# A nanobody against a Tox-ART-HYD1 domain-containing protein

A threonine on a helix of the target, a Tox-ART-HYD1 domain-containing protein from Pseudomonadota, lay at the centre of this site. The starting nanobody gathered several side chains around it, while its CDR loops reached the charged and aromatic residues nearby. All structures and outcomes described here were computed, and binding was never measured.

Target sequence: MSCGSTKEELTTRVRHYTNRKGSNAIRESGVIKTHDNNRVYVEAANKKPLNQLDAETKYQIKRGRGRDYVGIDVPNSKLEWVKNPRYGTEELTVKGDIPLTNPGIVQRR

Starting nanobody: EVQLVESGGGLVQAGESLRLSCAASGSTFGILVMGWYRQPPGKQREGVAAINPVGGAKYAESVKGRFAISKANAKNTVYLQMNSLRPEDTAVYYCKVLSTNNTYWGQGTQVTVSS

Modelled complex:
């Protein structure tokens, strides 16, 4: 519970998986940019990060040096579950570009 | 809630081929990735190949061009075709299923490649 003088919007810690080119671009720009459909795909950071093979396979990340992820805090109001009609799974997304809040950029190998 | 049945391991000579299979039963809703890992003697388990529900596959660099992962959609079965086997491919091979909420592992099958 916040004790500050202003109201704080509740946030959720999430991860965005990317390749080295993507994580470098995010570190340099300070923002996670959308590609298609104006959404960034994330997962809740309440479990261990996906290993490289799972992340690459699930998200079809282009092969690069290492398999990276960016942890960030996102306001709950910006999170949206979108049902994937192909897999029948729900996927967590953020609509629009994500400015880095409390970022944890992890570049693996 | 997902059960994995592996088959196809064994002893072969270098240069020969083997085909591993892994059938997933139970709840198939929410399967995100099916794949193969291996644990060489005295080493840590390492990823070999994986495939997503639409057929997108990824491979470890050491097996590209020699191994092929595929699936039979109607059977929730994943296959690993291992060609041009080398002694360094000797390992216990494990099937893995990543679902929305859980990770499931097979019990492993021994592959031994003698020179």
């Amino acid at each position: 519970m916040s004790c500050g003088s202003t109201k704080e919007e509740l946030t959720t810690r999430v991860r965005h998986y990317t390749n080295r080119k993507g994580s470098n671009a995010i570190r340099e720009s300070g923002v996670i940019k959308t590609h298609d459909n104006n959404r960034v795909y994330v997962e809740a950071a309440n479990k261990k990060p996906l290993n490289q093979l799972d992340a690459e396979t699930k998200y079809q990340i282009k092969r690069g040096r290492g398999r990276d992820y960016v942890g960030i805090d996102v306001p709950n109001s910006k999170l949206e579950w979108v049902k994937n009609p192909r897999y029948g799974t729900e996927e967590l997304t953020v609509k629009g570009d994500i400015p880095l809040t409390n970022p944890g950029i992890v570049q693996r190998r | 809630e997902v059960q994995l049945v592996e088959s196809g391991g064994g002893l072969v000579q270098a240069g020969e081929s083997l085909r591993l299979s892994c059938a997933a039963s139970g709840s198939t809703f929410g399967i995100l990735v099916m794949g193969w890992y291996r644990q060489p003697p005295g080493k840590q388990r390492e990823g070999v190949a994986a495939i997503n529900p639409v057929g997108g596959a990824k491979y470890a660099e050491s097996v590209k061009g020699r191994f092929a992962i595929s699936k039979a959609n109607a059977k929730n079965t994943v296959y690993l075709q291992m060609n041009s086997l080398r002694p360094e491919d000797t390992a216990v091979y494990y099937c893995k299923v990543l679902s929305t909420n859980n990770t499931y592992w097979g019990q492993g099958t021994q592959v031994t490649v003698s020179s």

Numbering runs sequentially along each chain and follows no antibody scheme. At the outset, binder Val33, Ala50, Asn52 and Lys58 surrounded that threonine, Thr57. Binder Tyr37 hydrogen-bonded to target Asn51 and Asp54, and binder Lys96 formed a salt bridge with the same aspartate. Each variant was made from, and compared with, the best design so far, called the incumbent.

## 1. V54R/K58R

With V54R/K58R the modelled interface improved, and the variant became the incumbent. In CDR2, Arg54 kept valine's contact with target Tyr87, gave up Arg86 and formed a salt bridge with Glu91. Binder Arg58 retained lysine's packing and its bond to the target Ile61 backbone, adding hydrogen bonds to the backbone and side chain of Gln60. A guanidinium group can serve several acceptors at once, although either replacement could have supplied the gain.

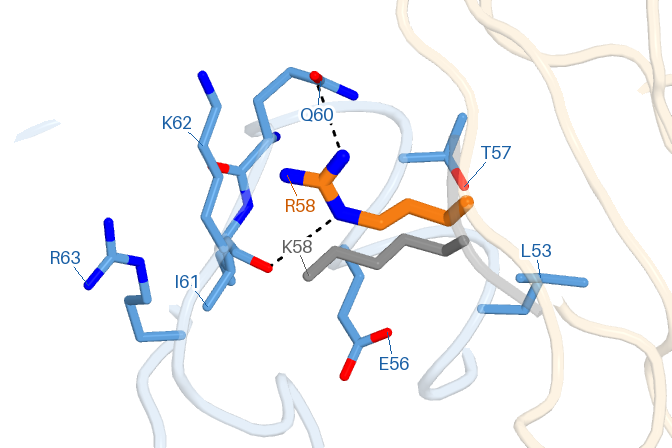
K58R beside target Glu56, Thr57, Gln60 and Ile61, with the old side chain gray, the new one orange and the target's residues blue. Each close-up shows one of several predicted models, with close polar atoms joined by dashes; the text goes by what most predictions agree on, which may be fewer bonds.

## 2. R54G/N101K

R54G/N101K left the modelled interface essentially unchanged, so the incumbent stayed. Binder Gly54 lost the bridge to target Glu91, and Lys101 in CDR3 only grazed target Lys47, to which the asparagine's backbone had bonded. Neither contact appeared essential at this stage.

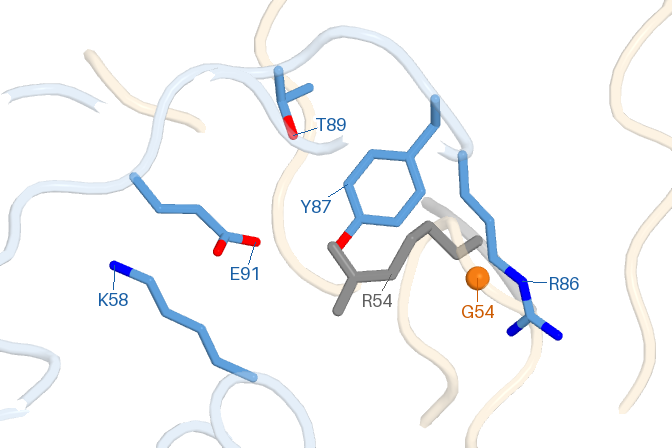
R54G near target Tyr87, Thr89 and Glu91.

## 3. P53S/S99G

The pair P53S/S99G improved the modelled interface and was carried forward. Neither position, in CDR2 and CDR3 respectively, touched the target consistently before or after, so the contacts did not explain the gain.

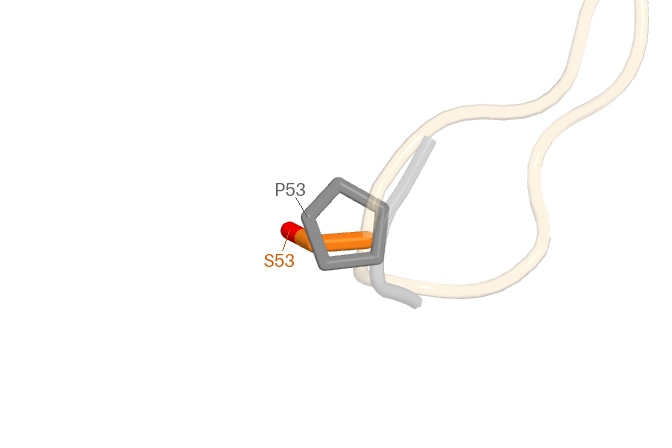
P53S, with the old binder laid onto the new pose and no target residue close enough to draw.

## 4. N52H/T100G

After N52H/T100G, the modelled interface deteriorated sharply. Binder Asn52 had hydrogen-bonded to the backbone of target Thr57; histidine packed against more residues but lacked that bond. Gly100 lost threonine's backbone bond to target Lys47, and binder Arg58 lost both bonds to Gln60. Broader packing apparently could not make up for these polar contacts.

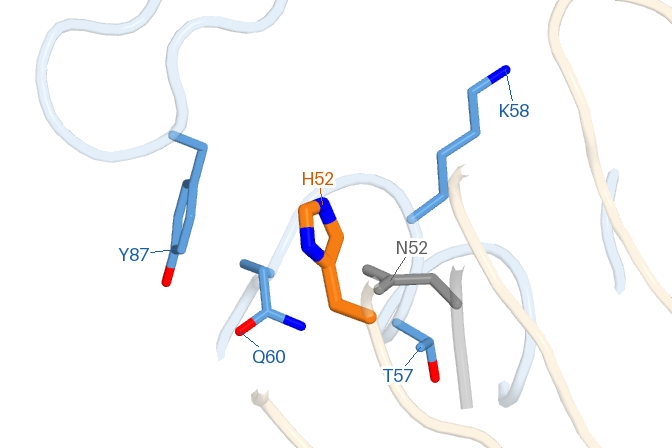
N52H among target Thr57, Lys58, Gln60 and Tyr87.

## 5. I51Y

The single replacement I51Y made the modelled interface deteriorate severely. Ile51 in CDR2 had only brushed target Thr57, yet with tyrosine the nanobody could not be placed reliably. The larger ring may have disturbed the loop's own packing.

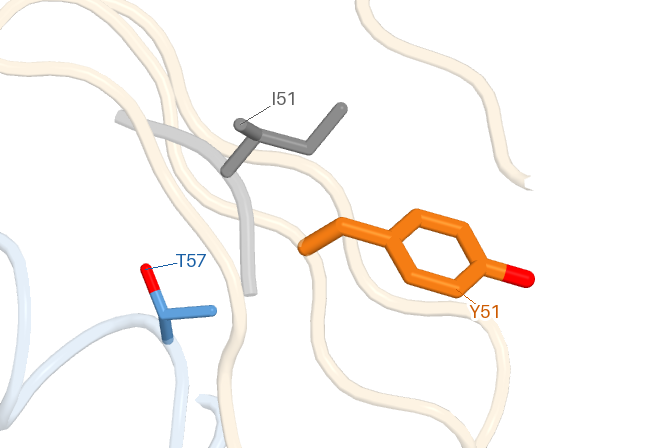
I51Y beside target Thr57.

## 6. V33Y/A50L/T100V

V33Y/A50L/T100V brought a large deterioration of the modelled interface, leaving no dependable binding geometry. Val33 in CDR1 had rested on target Thr57 and Lys58, and Ala50 in CDR2 on Leu53 and Thr57. Larger side chains plausibly crowded the helix, but their effect could not be separated from that of replacing binder Thr100, whose backbone had bonded to target Lys47.

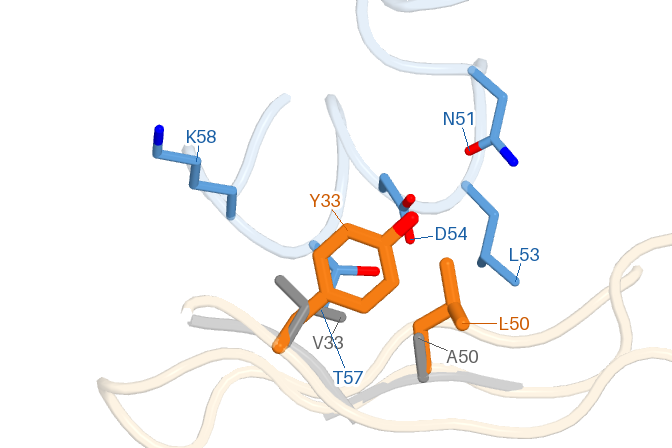
V33Y and A50L laid onto the earlier design's pose, near target Leu53, Thr57 and Lys58.

## 7. L32E

The modelled interface improved with L32E, which joined the incumbent. In CDR1, glutamate preserved leucine's packing against target Lys58 and added a salt bridge, probably suiting both the lysine's hydrocarbon stem and its charged tip. A close approach between binder Lys64 and target Arg63, both positive, also disappeared.

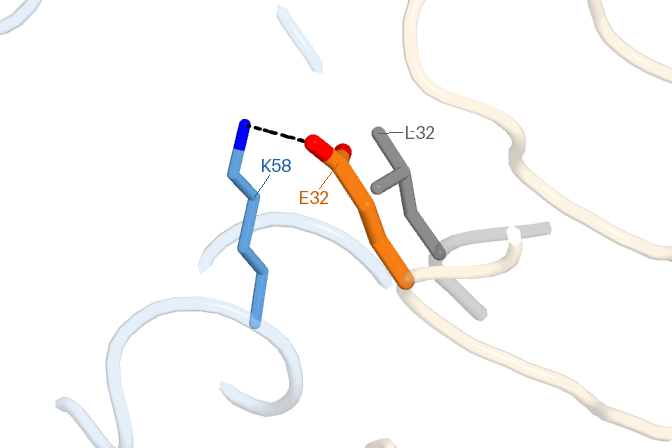
L32E beside target Lys58.

## 8. A57Q/N101L

Under A57Q/N101L the modelled interface deteriorated markedly. Position 57 in CDR2 hardly reached target Gln60 with either side chain, while Leu101 lost asparagine's hydrogen bond to target Lys47. Elsewhere, binder Glu61 lost a salt bridge with target Arg63, and binder Arg54 exchanged packing on Thr89 for a bridge to Glu91. This variant alone could not apportion the damage.

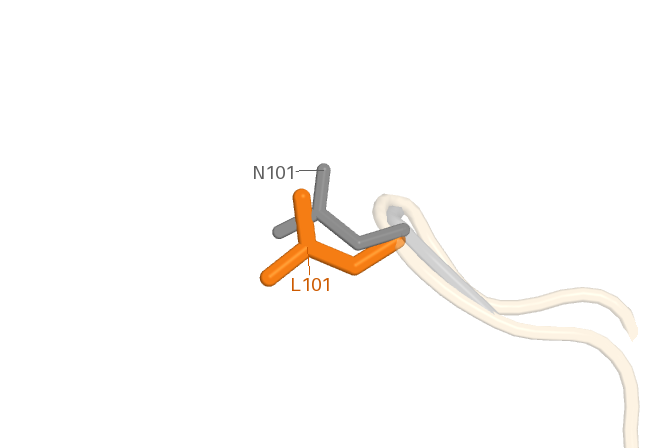
N101L, with the old binder superposed on the new pose and no target residue within drawing range.

## 9. E32Y/R58D

E32Y/R58D caused a steep deterioration of the modelled interface, and the pose shifted. Binder Tyr32 traded the salt bridge with target Lys58 for packing on Thr89 and a bond to the Glu90 backbone. Binder Asp58, short and acidic, kept none of arginine's hydrogen bonds to target Gln60 and Ile61. Either loss may have contributed.

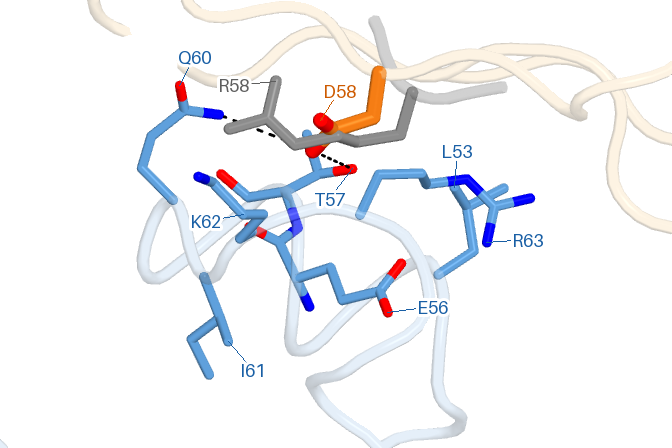
R58D near target Glu56, Thr57, Gln60 and Ile61.

## 10. N101L

With N101L alone, the modelled interface deteriorated. The hydrogen bond to target Lys47 again vanished, suggesting that a nonpolar side chain was a poor partner for that amine. Binder Arg54 also left target Thr89, and binder Lys64 approached Arg63. The setback was smaller than in variant 8.

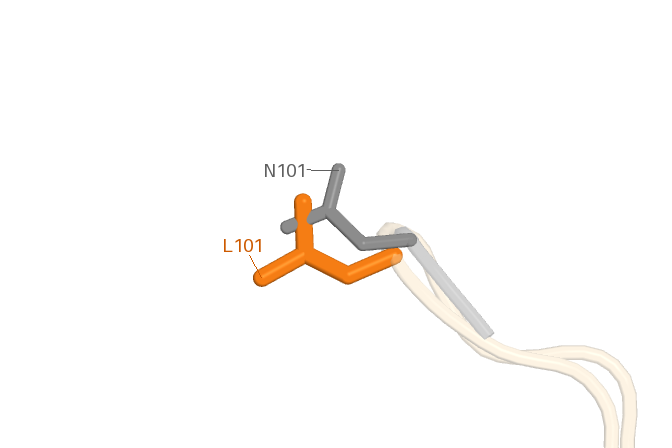
N101L, with the old binder overlaid on the new pose and no target residue near enough to show.

## 11. R58E/K96P

The modelled interface deteriorated greatly with R58E/K96P, and no trustworthy pose emerged. The replacements removed both the arginine that bonded to target Gln60 and Ile61 and the CDR3 lysine that paired with target Asp54. Proline may also have distorted the base of CDR3.

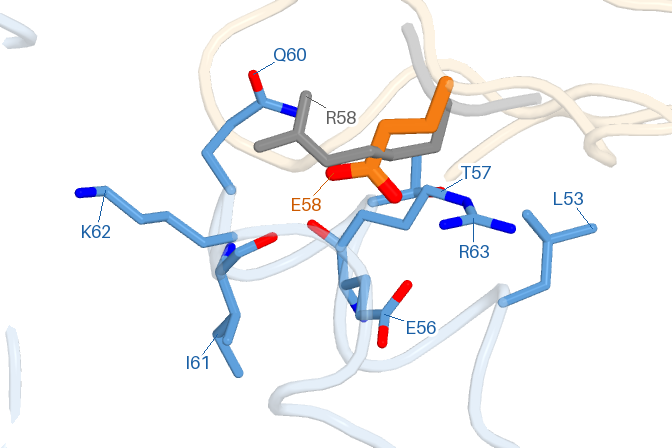
R58E laid onto the earlier design's pose, near target Glu56, Gln60 and Ile61.

## 12. G56D/R58E

G56D/R58E, both in CDR2, made the modelled interface deteriorate strongly. Binder Asp56 packed against target Gln60, which glycine had scarcely touched. Binder Glu58 bonded to Gln60 and bridged to target Lys62, but sat near the like charge of target Glu56 and lost arginine's bonds to the target backbone. A carboxylate cannot donate hydrogen bonds to carbonyls, which may explain why a new salt bridge was not enough.

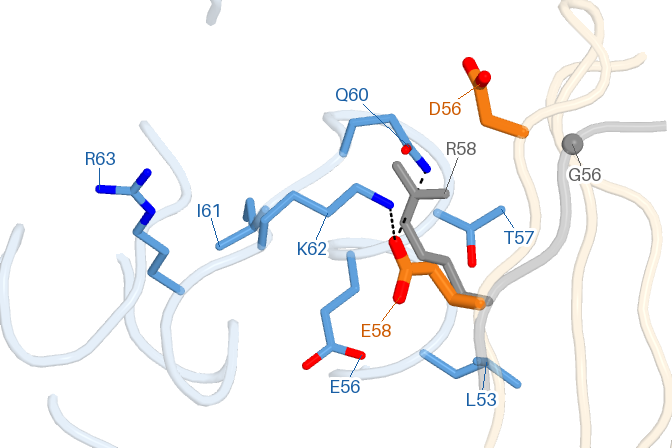
R58E and G56D near target Glu56, Gln60 and Lys62.

## 13. N52S/T100M

N52S/T100M led to a pronounced deterioration of the modelled interface. Binder Ser52 bonded to target Gln60 instead of the Thr57 backbone, and binder Arg58 lost its bond to the Gln60 side chain. Met100 lost the backbone bond to target Lys47. As in variant 4, positions 52 and 100 changed together, so neither could be singled out.

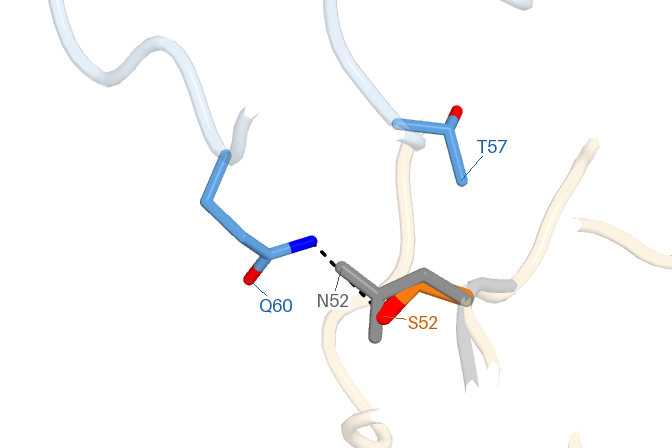
N52S near target Thr57 and Gln60, with the old binder laid onto the new pose.

## 14. R54Y/A57Q/T103E

With R54Y/A57Q/T103E the modelled interface improved, and all three replacements were kept. Binder Arg54 had by then packed only against target Thr89, whereas tyrosine's broad ring also reached Gln60 and Tyr87. Binder Gln57 remained marginal. Glu103 in CDR3 came near the like charge of target Asp54, where threonine had made no lasting contact, and binder Lys64 again neared Arg63. The aromatic packing was the likeliest benefit, though it was not tested alone.

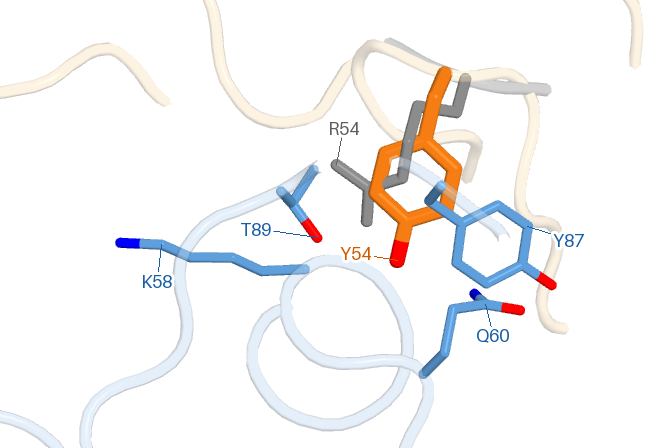
R54Y among target Gln60, Tyr87 and Thr89.

## 15. E32L/Y54G

Following E32L/Y54G, the modelled interface deteriorated. Binder Leu32 still lay against target Lys58 but without a salt bridge, and Gly54 surrendered nearly all of tyrosine's packing. The result agreed with variant 7 on the value of glutamate, leaving the ring's share uncertain.

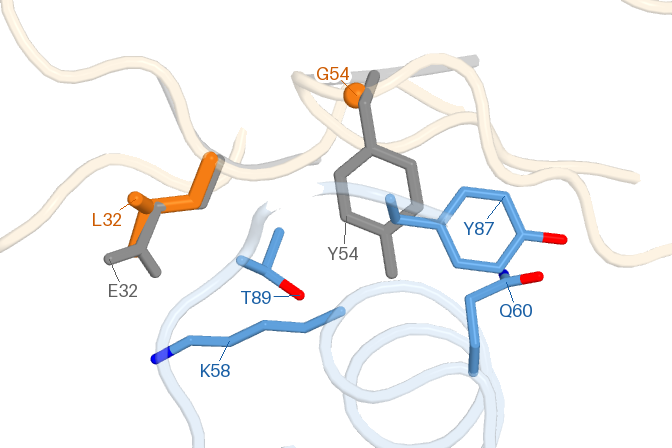
Y54G and E32L near target Lys58, Gln60, Tyr87 and Thr89.

## 16. N101D

N101D left the modelled interface about level and was not adopted. Binder Asp101 converted asparagine's hydrogen bond with target Lys47 into a salt bridge. The cost of stripping water from a charge may have offset the added attraction.

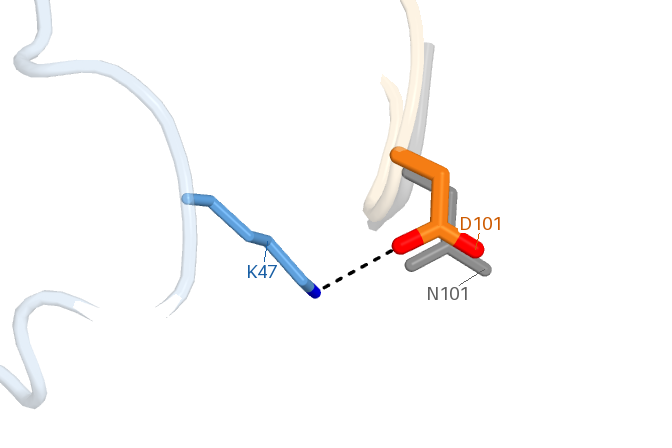
N101D beside target Lys47.

## The final design

Variant 14 was the best overall, carrying L32E/P53S/V54Y/A57Q/K58R/S99G/T103E relative to the start. Its modelled interface was greatly improved over the original and was predicted with confidence.

Final nanobody: EVQLVESGGGLVQAGESLRLSCAASGSTFGIEVMGWYRQPPGKQREGVAAINSYGGQRYAESVKGRFAISKANAKNTVYLQMNSLRPEDTAVYYCKVLGTNNEYWGQGTQVTVSS

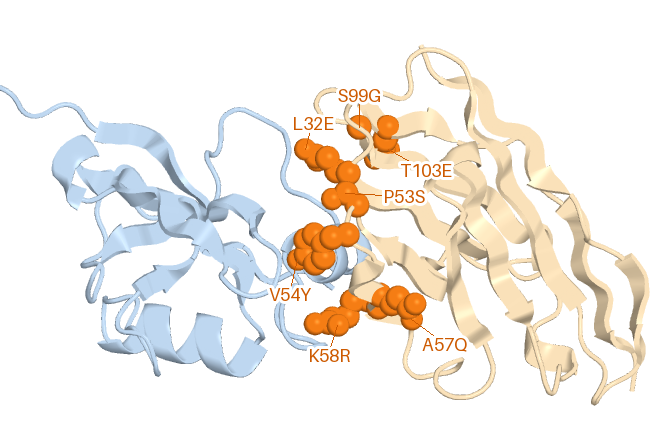
The whole final complex, with the target pale blue, the binder pale orange and side chains that differ from the start as orange spheres.

## What this target wants from a binder

The predictions favored a close fit around the target helix bearing Thr57, edged with polar contacts. Compact binder Val33 and Ala50 lay against that helix, while Tyr37, Lys96 and Leu98 engaged target Asp54. Single replacements supported glutamate at binder position 32, opposite target Lys58, and asparagine or aspartate at 101, opposite Lys47. Combined replacements pointed, less directly, to arginine at 58 for target Gln60 and Ile61, asparagine at 52 for the Thr57 backbone, threonine at 100, and tyrosine at 54 against Tyr87 and Thr89.

The predictions disfavored tyrosine at binder position 51 and leucine at 101, along with every variant that made 58 acidic, enlarged 33 and 50, or replaced 52 and 100. They generally favored additions that preserved the existing hydrogen bonds to the target backbone over new contacts gained at their expense.